A phenylalanine on a strand of the target, flanked by a leucine and a proline, sits at the center of this site, with a run of acidic loop residues nearby. The target is a bacterial LexA family protein, possibly a single domain of it, and the binder is a nanobody. Nothing here is measured experimentally: the structures and the effects on binding are all computed predictions.

Target sequence: MAFGGCVRKMCWPDAYPAATYLVRIRGDSLRDLGILDGDIAVVDRSIEARQGQVVVAVVRGEFTAKVLMFEGGIPVLRAANADYPDIRLQPEEDLEVFGVVTSIVCRGLVAA

Starting nanobody: EVQLVESGGGLVQAGGSLRLSCVASGIFSSNTILAWYRQPPGNERDWVATIFGSYIEYADSVKGRFTVSRDNAKNTLYLQMNSLEPEDTATYYCWDITRSIWGQGTLVTVSS

Here is the predicted structure of the unmutated complex.
Amino acid sequence: MAFGGCVRKMCWPDAYPAATYLVRIRGDSLRDLGILDGDIAVVDRSIEARQGQVVVAVVRGEFTAKVLMFEGGIPVLRAANADYPDIRLQPEEDLEVFGVVTSIVCRGLVAA
Amino acid sequence: EVQLVESGGGLVQAGGSLRLSCVASGIFSSNTILAWYRQPPGNERDWVATIFGSYIEYADSVKGRFTVSRDNAKNTLYLQMNSLEPEDTATYYCWDITRSIWGQGTLVTVSS
Repeated sequence: MAFGGCVRKMCWPDAYPAATYLVRIRGDSLRDLGILDGDIAVVDRSIEARQGQVVVAVVRGEFTAKVLMFEGGIPVLRAANADYPDIRLQPEEDLEVFGVVTSIVCRGLVAA
Repeated sequence: EVQLVESGGGLVQAGGSLRLSCVASGIFSSNTILAWYRQPPGNERDWVATIFGSYIEYADSVKGRFTVSRDNAKNTLYLQMNSLEPEDTATYYCWDITRSIWGQGTLVTVSS
């Protein structure tokens, strides 16, 4: 059942390969892609991340979900929300791409 | 615990070619972000190339002359350097951005 443009069906990917993870989205930095606070991201660690995809990354010790971009050979993590600045990495800073977000699962509402 | 070891540096005449190798003691995955940097004598490290899955980007100064590639089965990053110029003289470093690990460097000297 969809509410407010979000598909609120629960579809657990337990039948997926071992490289599949569920991650709860916090904040609204991906709002313009329809990814909202509290959504569940399905993350696939087995596939090649490419420029322009939403990834879960570890940067400066923190997990974040952002659009992966490269500018001048340097990774840039870009929000899908104009209120958020790009996360631009210095050449010496580390970045781990944990996995690619392949789908979003909204939590369904249970009728009382 | 992961170490990177560069090799293949040496003395070469202008117009010549060298192939640098960077062997990791750990595993490169498709999500490992890898780069080559170089440090000319008396100068700061300059970016040369980045490779991440199918994404490859080069500094303008080396485009068309240098080719980066990787062999994940051998945990090896390569830099093929053609049409070498004296300005390419530098210590070349491989960098695993994902783990924030640098190699020890290999010296390339290009003589006229």

Numbering runs sequentially along each chain and follows no antibody scheme. In the starting model, the nanobody's CDR2 covers that phenylalanine, target F70, while CDR1 reaches target A49 and P75, and CDR3 lies along the target's P91 to D94 loop. Each round makes a mutation in the parent, the best nanobody so far, and compares the two.

Round 1 tries I97Q in CDR3, where the isoleucine only grazes target E93, D94 and L95. Predicted affinity rises, and the mutant becomes the parent. The glutamine packs against target P75, E93 and D94, hydrogen bonds to the E93 backbone, and pairs its main chain with that of L95. Elsewhere, binder N31 and Y55 gain bonds to the backbone of target I47 and G73, respectively, and binder E57 meets target G72, while binder S100 loses its bond to target E92. An amide probably suits this exposed backbone because it offers hydrogen bonds that a hydrocarbon side chain cannot.

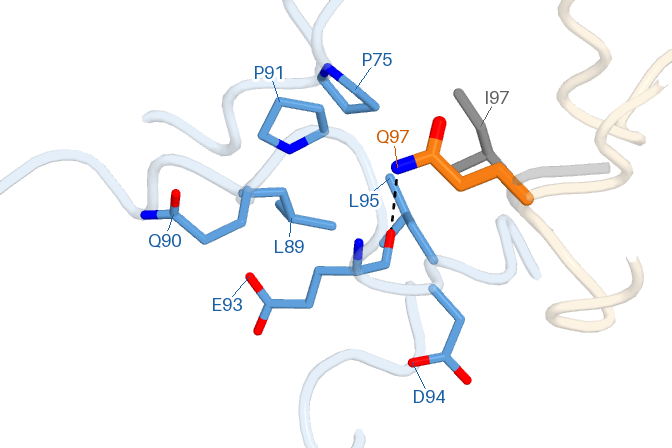
I97Q with target P75, L89 to P91 and E93 to L95; in the close-ups, the old side chain is gray, the new one orange and target residues blue. These views use one predicted model apiece and draw its polar contacts as dashes; the text counts only contacts that most of the models share.

Round 2 tests S100A, also in CDR3, at a serine that now just rests on target D94. The mutation is predicted to be beneficial and is carried forward. Alanine packs on both E93 and D94 of the target, while binder I33 gains contact with target P75 and binder E57 leaves target G72. With the serine no longer hydrogen bonding to the loop, a methyl group may fit as well without the cost of stripping water from a hydroxyl.

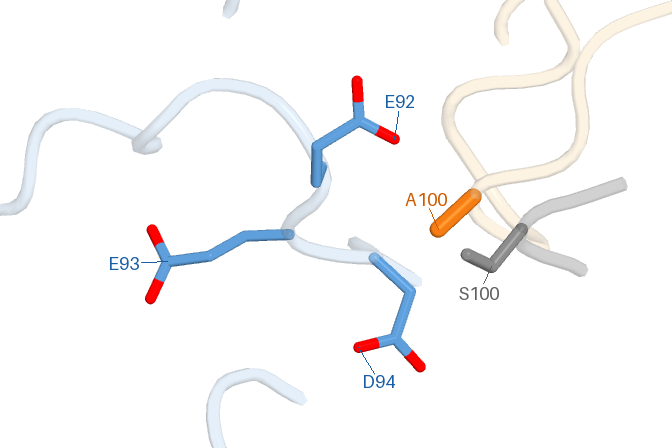
S100A beside target E92, E93 and D94.

Round 3 moves to CDR2 with Y55N, replacing a tyrosine that lies against target Q51 and F70. Predicted affinity falls sharply. The complex cannot be modelled with confidence, so there are no new contacts to read. Asparagine likely lacks the reach and broad face with which the ring covers target F70.

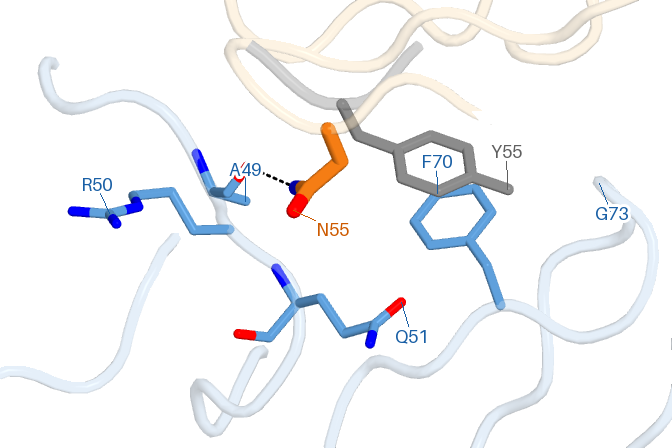
Y55N with target A49, R50, Q51, F70 and G73.

In round 4, T98V alters a CDR3 threonine that hydrogen bonds to the target's L95 backbone and packs on L95 and E96. This is predicted to be deleterious. Valine keeps only the contact with target E96, although binder W95 and W102 gain contacts with target P91. Since valine has nearly the shape of threonine, the missing hydroxyl and its bond are the likely cause.

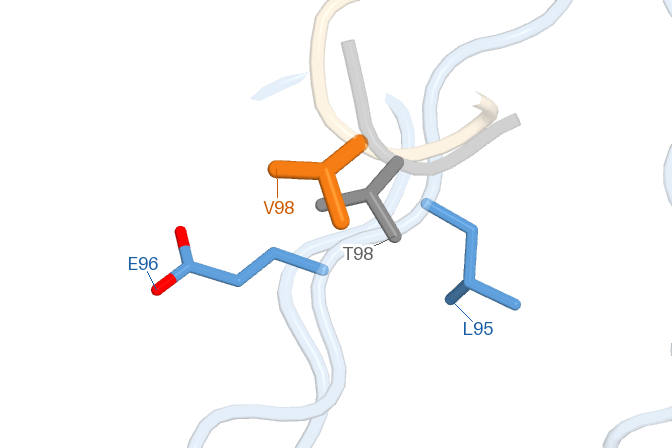
T98V next to target L95 and E96.

Round 5 reverses a CDR2 charge with E57R, at a glutamate that only brushes target G73. A large fall in predicted affinity follows. The nanobody docks differently, with the arginine forming a salt bridge to target E96 but also approaching the like charge of target R45. The new salt bridge presumably cannot make up for that repulsion and the disturbed interface.

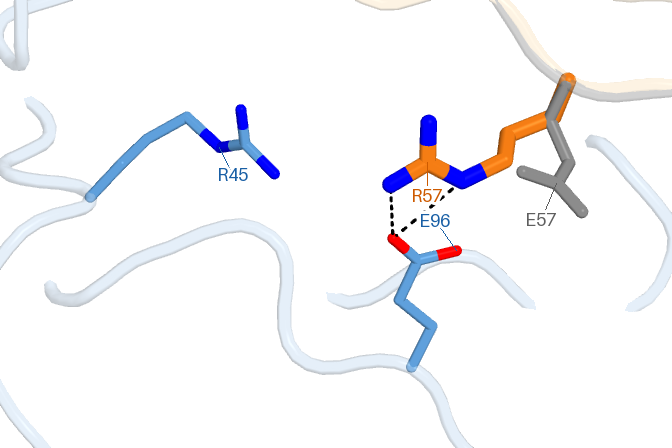
E57R with target R45 and E96, the parent laid onto the new pose.

Round 6 makes F52K in CDR2, where the phenylalanine nestles among target A49, L68, F70 and V97. The change is predicted to be strongly deleterious, and no reliable binding mode emerges. These target residues form a nonpolar patch, so lysine probably both gives up the ring's packing and brings a charge that has no partner there.

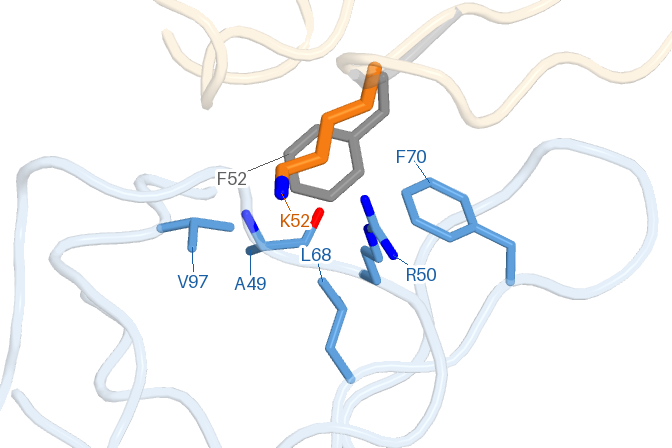
F52K laid onto the parent's pose, with target A49, R50, L68, F70 and V97.

Round 7 returns to CDR3 with T98K, replacing the threonine that bonds to the backbone of target L95 and touches E96. Predicted affinity drops steeply, and the model cannot place the nanobody with any certainty. Lysine might seem a match for target D94 and E96, but like valine it lacks the short hydroxyl, and its length may add crowding.

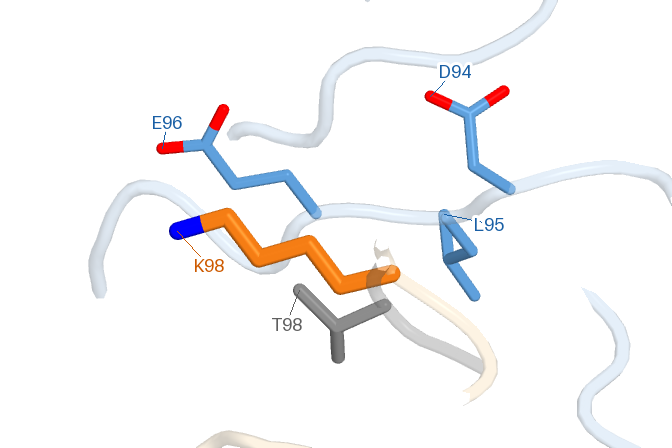
T98K laid onto the parent's pose, with target D94, L95 and E96.

Round 8 tries Y55D, at the CDR2 tyrosine resting on target Q51 and F70. Predicted affinity falls. Aspartate packs on target R50 and hydrogen bonds to the Q51 backbone, and binder E57 picks up a bond to the target's G73 backbone. These polar contacts apparently do not replace a ring on target F70, though the nearby arginine may be why aspartate fares less badly than asparagine.

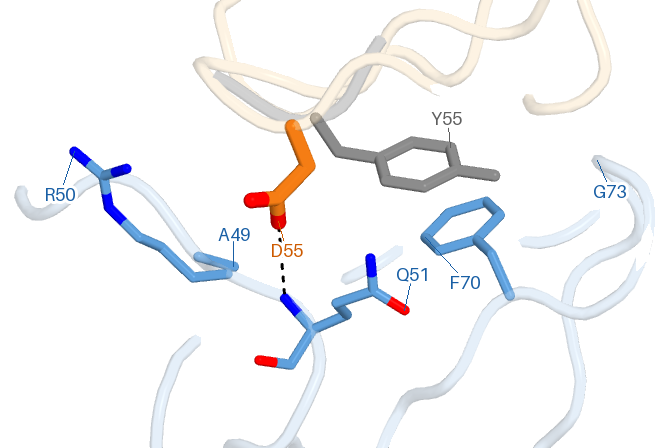
Y55D with target A49, R50, Q51, F70 and G73.

For round 9, A100K replaces the CDR3 alanine that sits against target E93 and D94. The mutation is predicted to be highly deleterious, leaving no dependable model of the complex. Even with acidic target residues alongside, the positive charge brings no predicted benefit, perhaps because a long side chain cannot fit where CDR3 lies close to the loop.

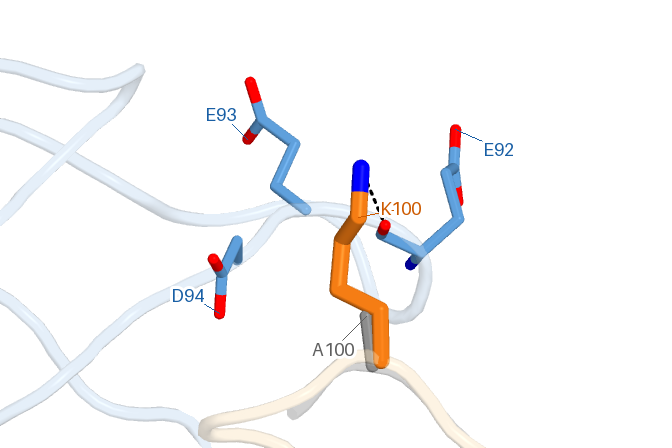
A100K beside target E92, E93 and D94.

Round 10 tests F52L, again at the CDR2 ring surrounded by target A49, L68, F70 and V97. Here predicted affinity falls a long way. Leucine keeps contact with target F70 alone. Taken with the lysine result, this suggests that being nonpolar is not enough, and that the patch needs the size and flat shape of the ring.

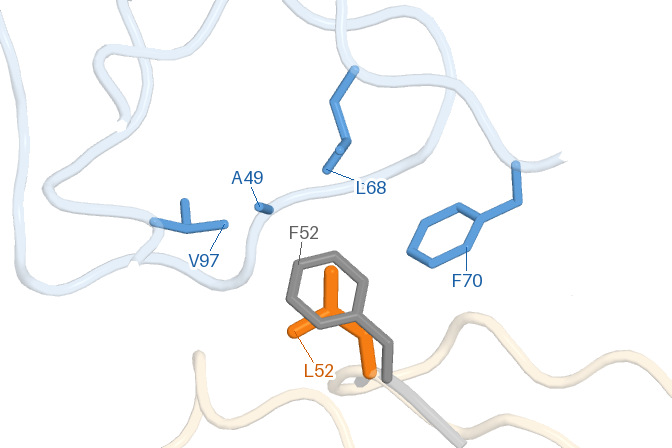
F52L with target A49, L68, F70 and V97.

Round 11 turns to CDR1 with I33M, where isoleucine packs on target F70, P75 and L95. The substitution is predicted to be deleterious. Methionine keeps all those neighbors and also reaches target L68, so the contacts do not explain the result. One possibility is that the flexible chain pays more to settle into place than the stiffer, branched isoleucine.

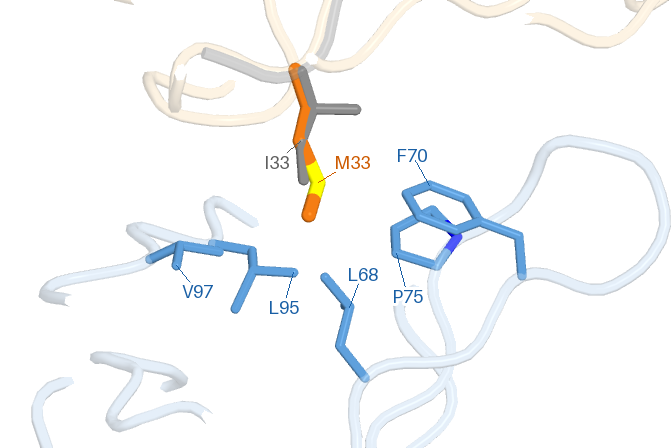
I33M with target L68, F70, P75, L95 and V97.

In round 12, G53D adds a side chain to a CDR2 glycine that has only glancing contact with target E48. Predicted affinity falls heavily, and the docking becomes uncertain. A carboxylate here could be repelled by target E48, or the CDR2 turn may need backbone angles that favor glycine; this one mutation cannot separate the two.

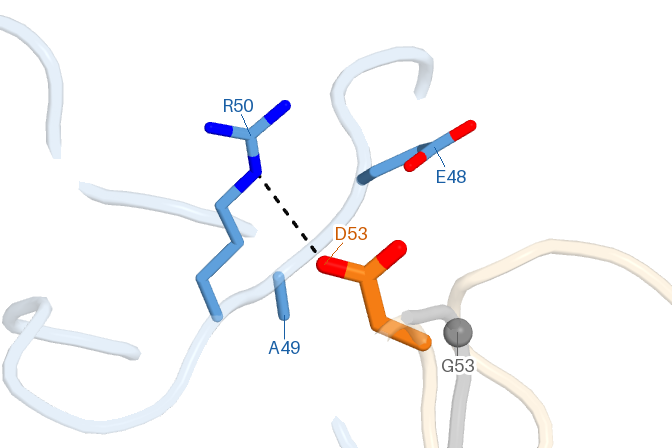
G53D near target E48, A49 and R50.

Round 13 makes N31D in CDR1, at an asparagine that hydrogen bonds to the target's A49 backbone and touches V97. Despite the similar shape, the mutation is predicted to be severely deleterious, and it yields no trustworthy pose. Aspartate cannot donate a side-chain hydrogen bond as the amide can, and its charge would probably sit poorly between target E48 and the nonpolar V97.

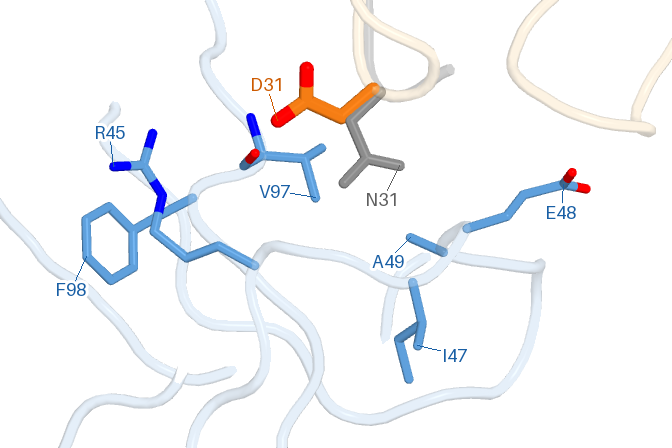
N31D laid onto the parent's pose, with target R45, I47, E48, A49, V97 and F98.

Round 14 tries S54Y in CDR2, where serine hydrogen bonds to target E48 through both its backbone and its side chain. The result is a fall in predicted affinity. Tyrosine lies against target E48 and R50, but the hydrogen bonds are gone. Packing on these charged side chains seems a poor exchange for a small donor that meets the glutamate directly.

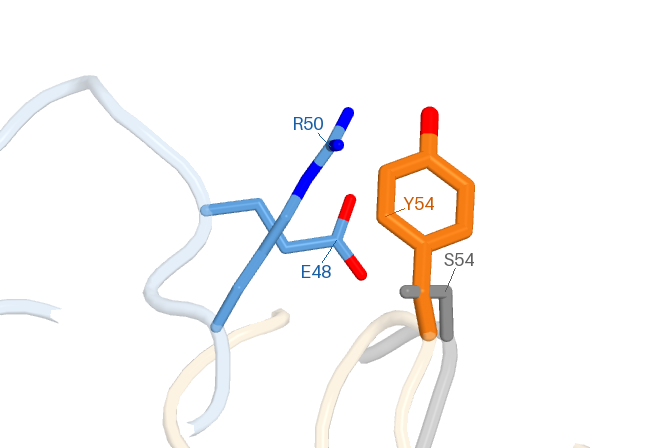
S54Y with target E48 and R50.

Round 15 tests T50F, at a CDR2 threonine that packs on target G73 and hydrogen bonds to its backbone. Predicted affinity falls dramatically, with no convincing arrangement of the two proteins. Glycine lets the target's main chain come very close here, so a phenyl ring probably has no room, and it cannot supply the hydroxyl's bond either.

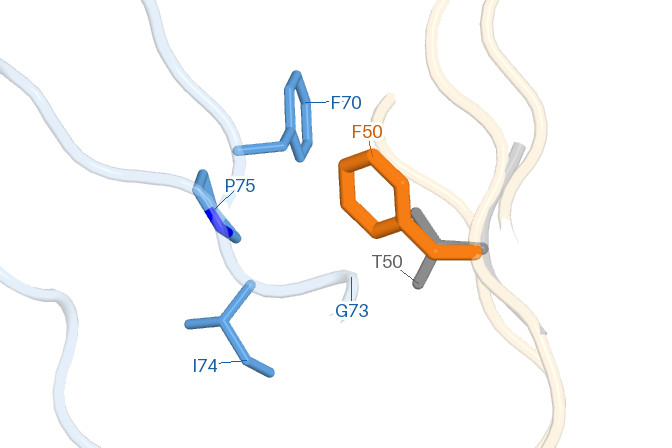
T50F laid onto the parent's pose, with target F70, G73, I74 and P75.

Round 16 makes W95H in CDR3, where the tryptophan of the current parent only skims target E92 and E93. Predicted affinity rises, and this mutant takes over as the parent. Histidine packs on target P91 and hydrogen bonds to its backbone. Binder W102 also meets that proline, and binder T98 gains a main-chain bond with target L95. The smaller, polar ring likely lets CDR3 settle closer to the target's loop.

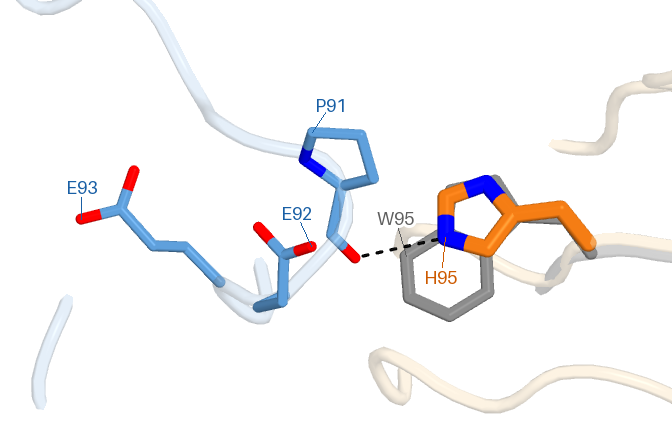
W95H beside target P91, E92 and E93.

Round 17 tries Y55P in CDR2, where the tyrosine packs on target Q51 and F70 and, in this parent, bonds to the G73 backbone. The mutation is predicted to be deleterious. Proline hardly reaches target Q51, and binder E57 takes up the contacts with target F70 and G73. Binder I33 and T50 lose their packing on target P75 and G73, and binder S54 loses its backbone bond to target E48. As with asparagine and aspartate, removing the aromatic ring is the likely cost, and proline may also distort the turn.

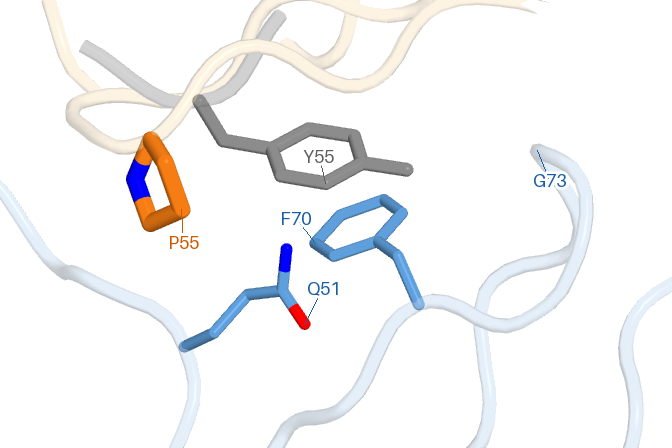
Y55P with target Q51, F70 and G73.

Round 18 tests A100H, at the CDR3 alanine now tucked against target E92, E93 and D94. Predicted affinity falls markedly. Histidine bonds to the target's E92 backbone and packs on E92 and D94, while binder Y37 meets target P91 and binder Q97 bonds to the target's L89 backbone. However, the main-chain bond between binder T98 and target L95 is lost. Like lysine, histidine may be too bulky here, shifting CDR3 out of its close fit.

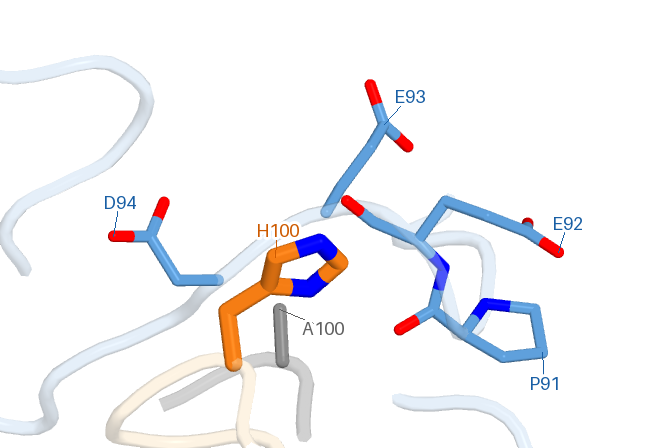
A100H with target P91, E92, E93 and D94.

The best design is the parent from round 16, carrying I97Q, S100A and W95H, all in CDR3. Its predicted affinity is far above that of the starting nanobody, and its interface is modelled with confidence.

Final nanobody: EVQLVESGGGLVQAGGSLRLSCVASGIFSSNTILAWYRQPPGNERDWVATIFGSYIEYADSVKGRFTVSRDNAKNTLYLQMNSLEPEDTATYYCHDQTRAIWGQGTLVTVSS

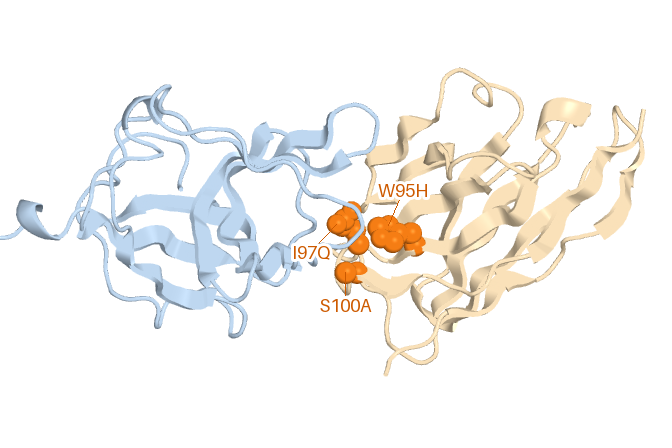
The whole final complex, with the target pale blue, the binder pale orange and side chains that differ from the start as orange spheres.

The predictions favor a binder that covers the target's nonpolar patch and hydrogen bonds to the exposed backbone around it. Around target F70, they favor the aromatic rings of binder F52 and Y55, with the branched I33 alongside. At the rim they favor small, neutral polar side chains: binder N31 at target A49, T50 at target G73 and S54 at target E48, with glycine kept at binder position 53.

Along the target's Q90 to E96 stretch, the models prefer side chains that bond to the main chain: binder H95 at target P91, Q97 at target Q90 and E93, and T98 at target L95, with a small alanine at binder position 100. They disfavor bulk at binder positions 50, 54 and 100, acidic residues at 31 and 53, and the loss of either CDR2 ring. The target's acidic surface is also no invitation to add positive charge, since every lysine or arginine tried lowers predicted affinity sharply.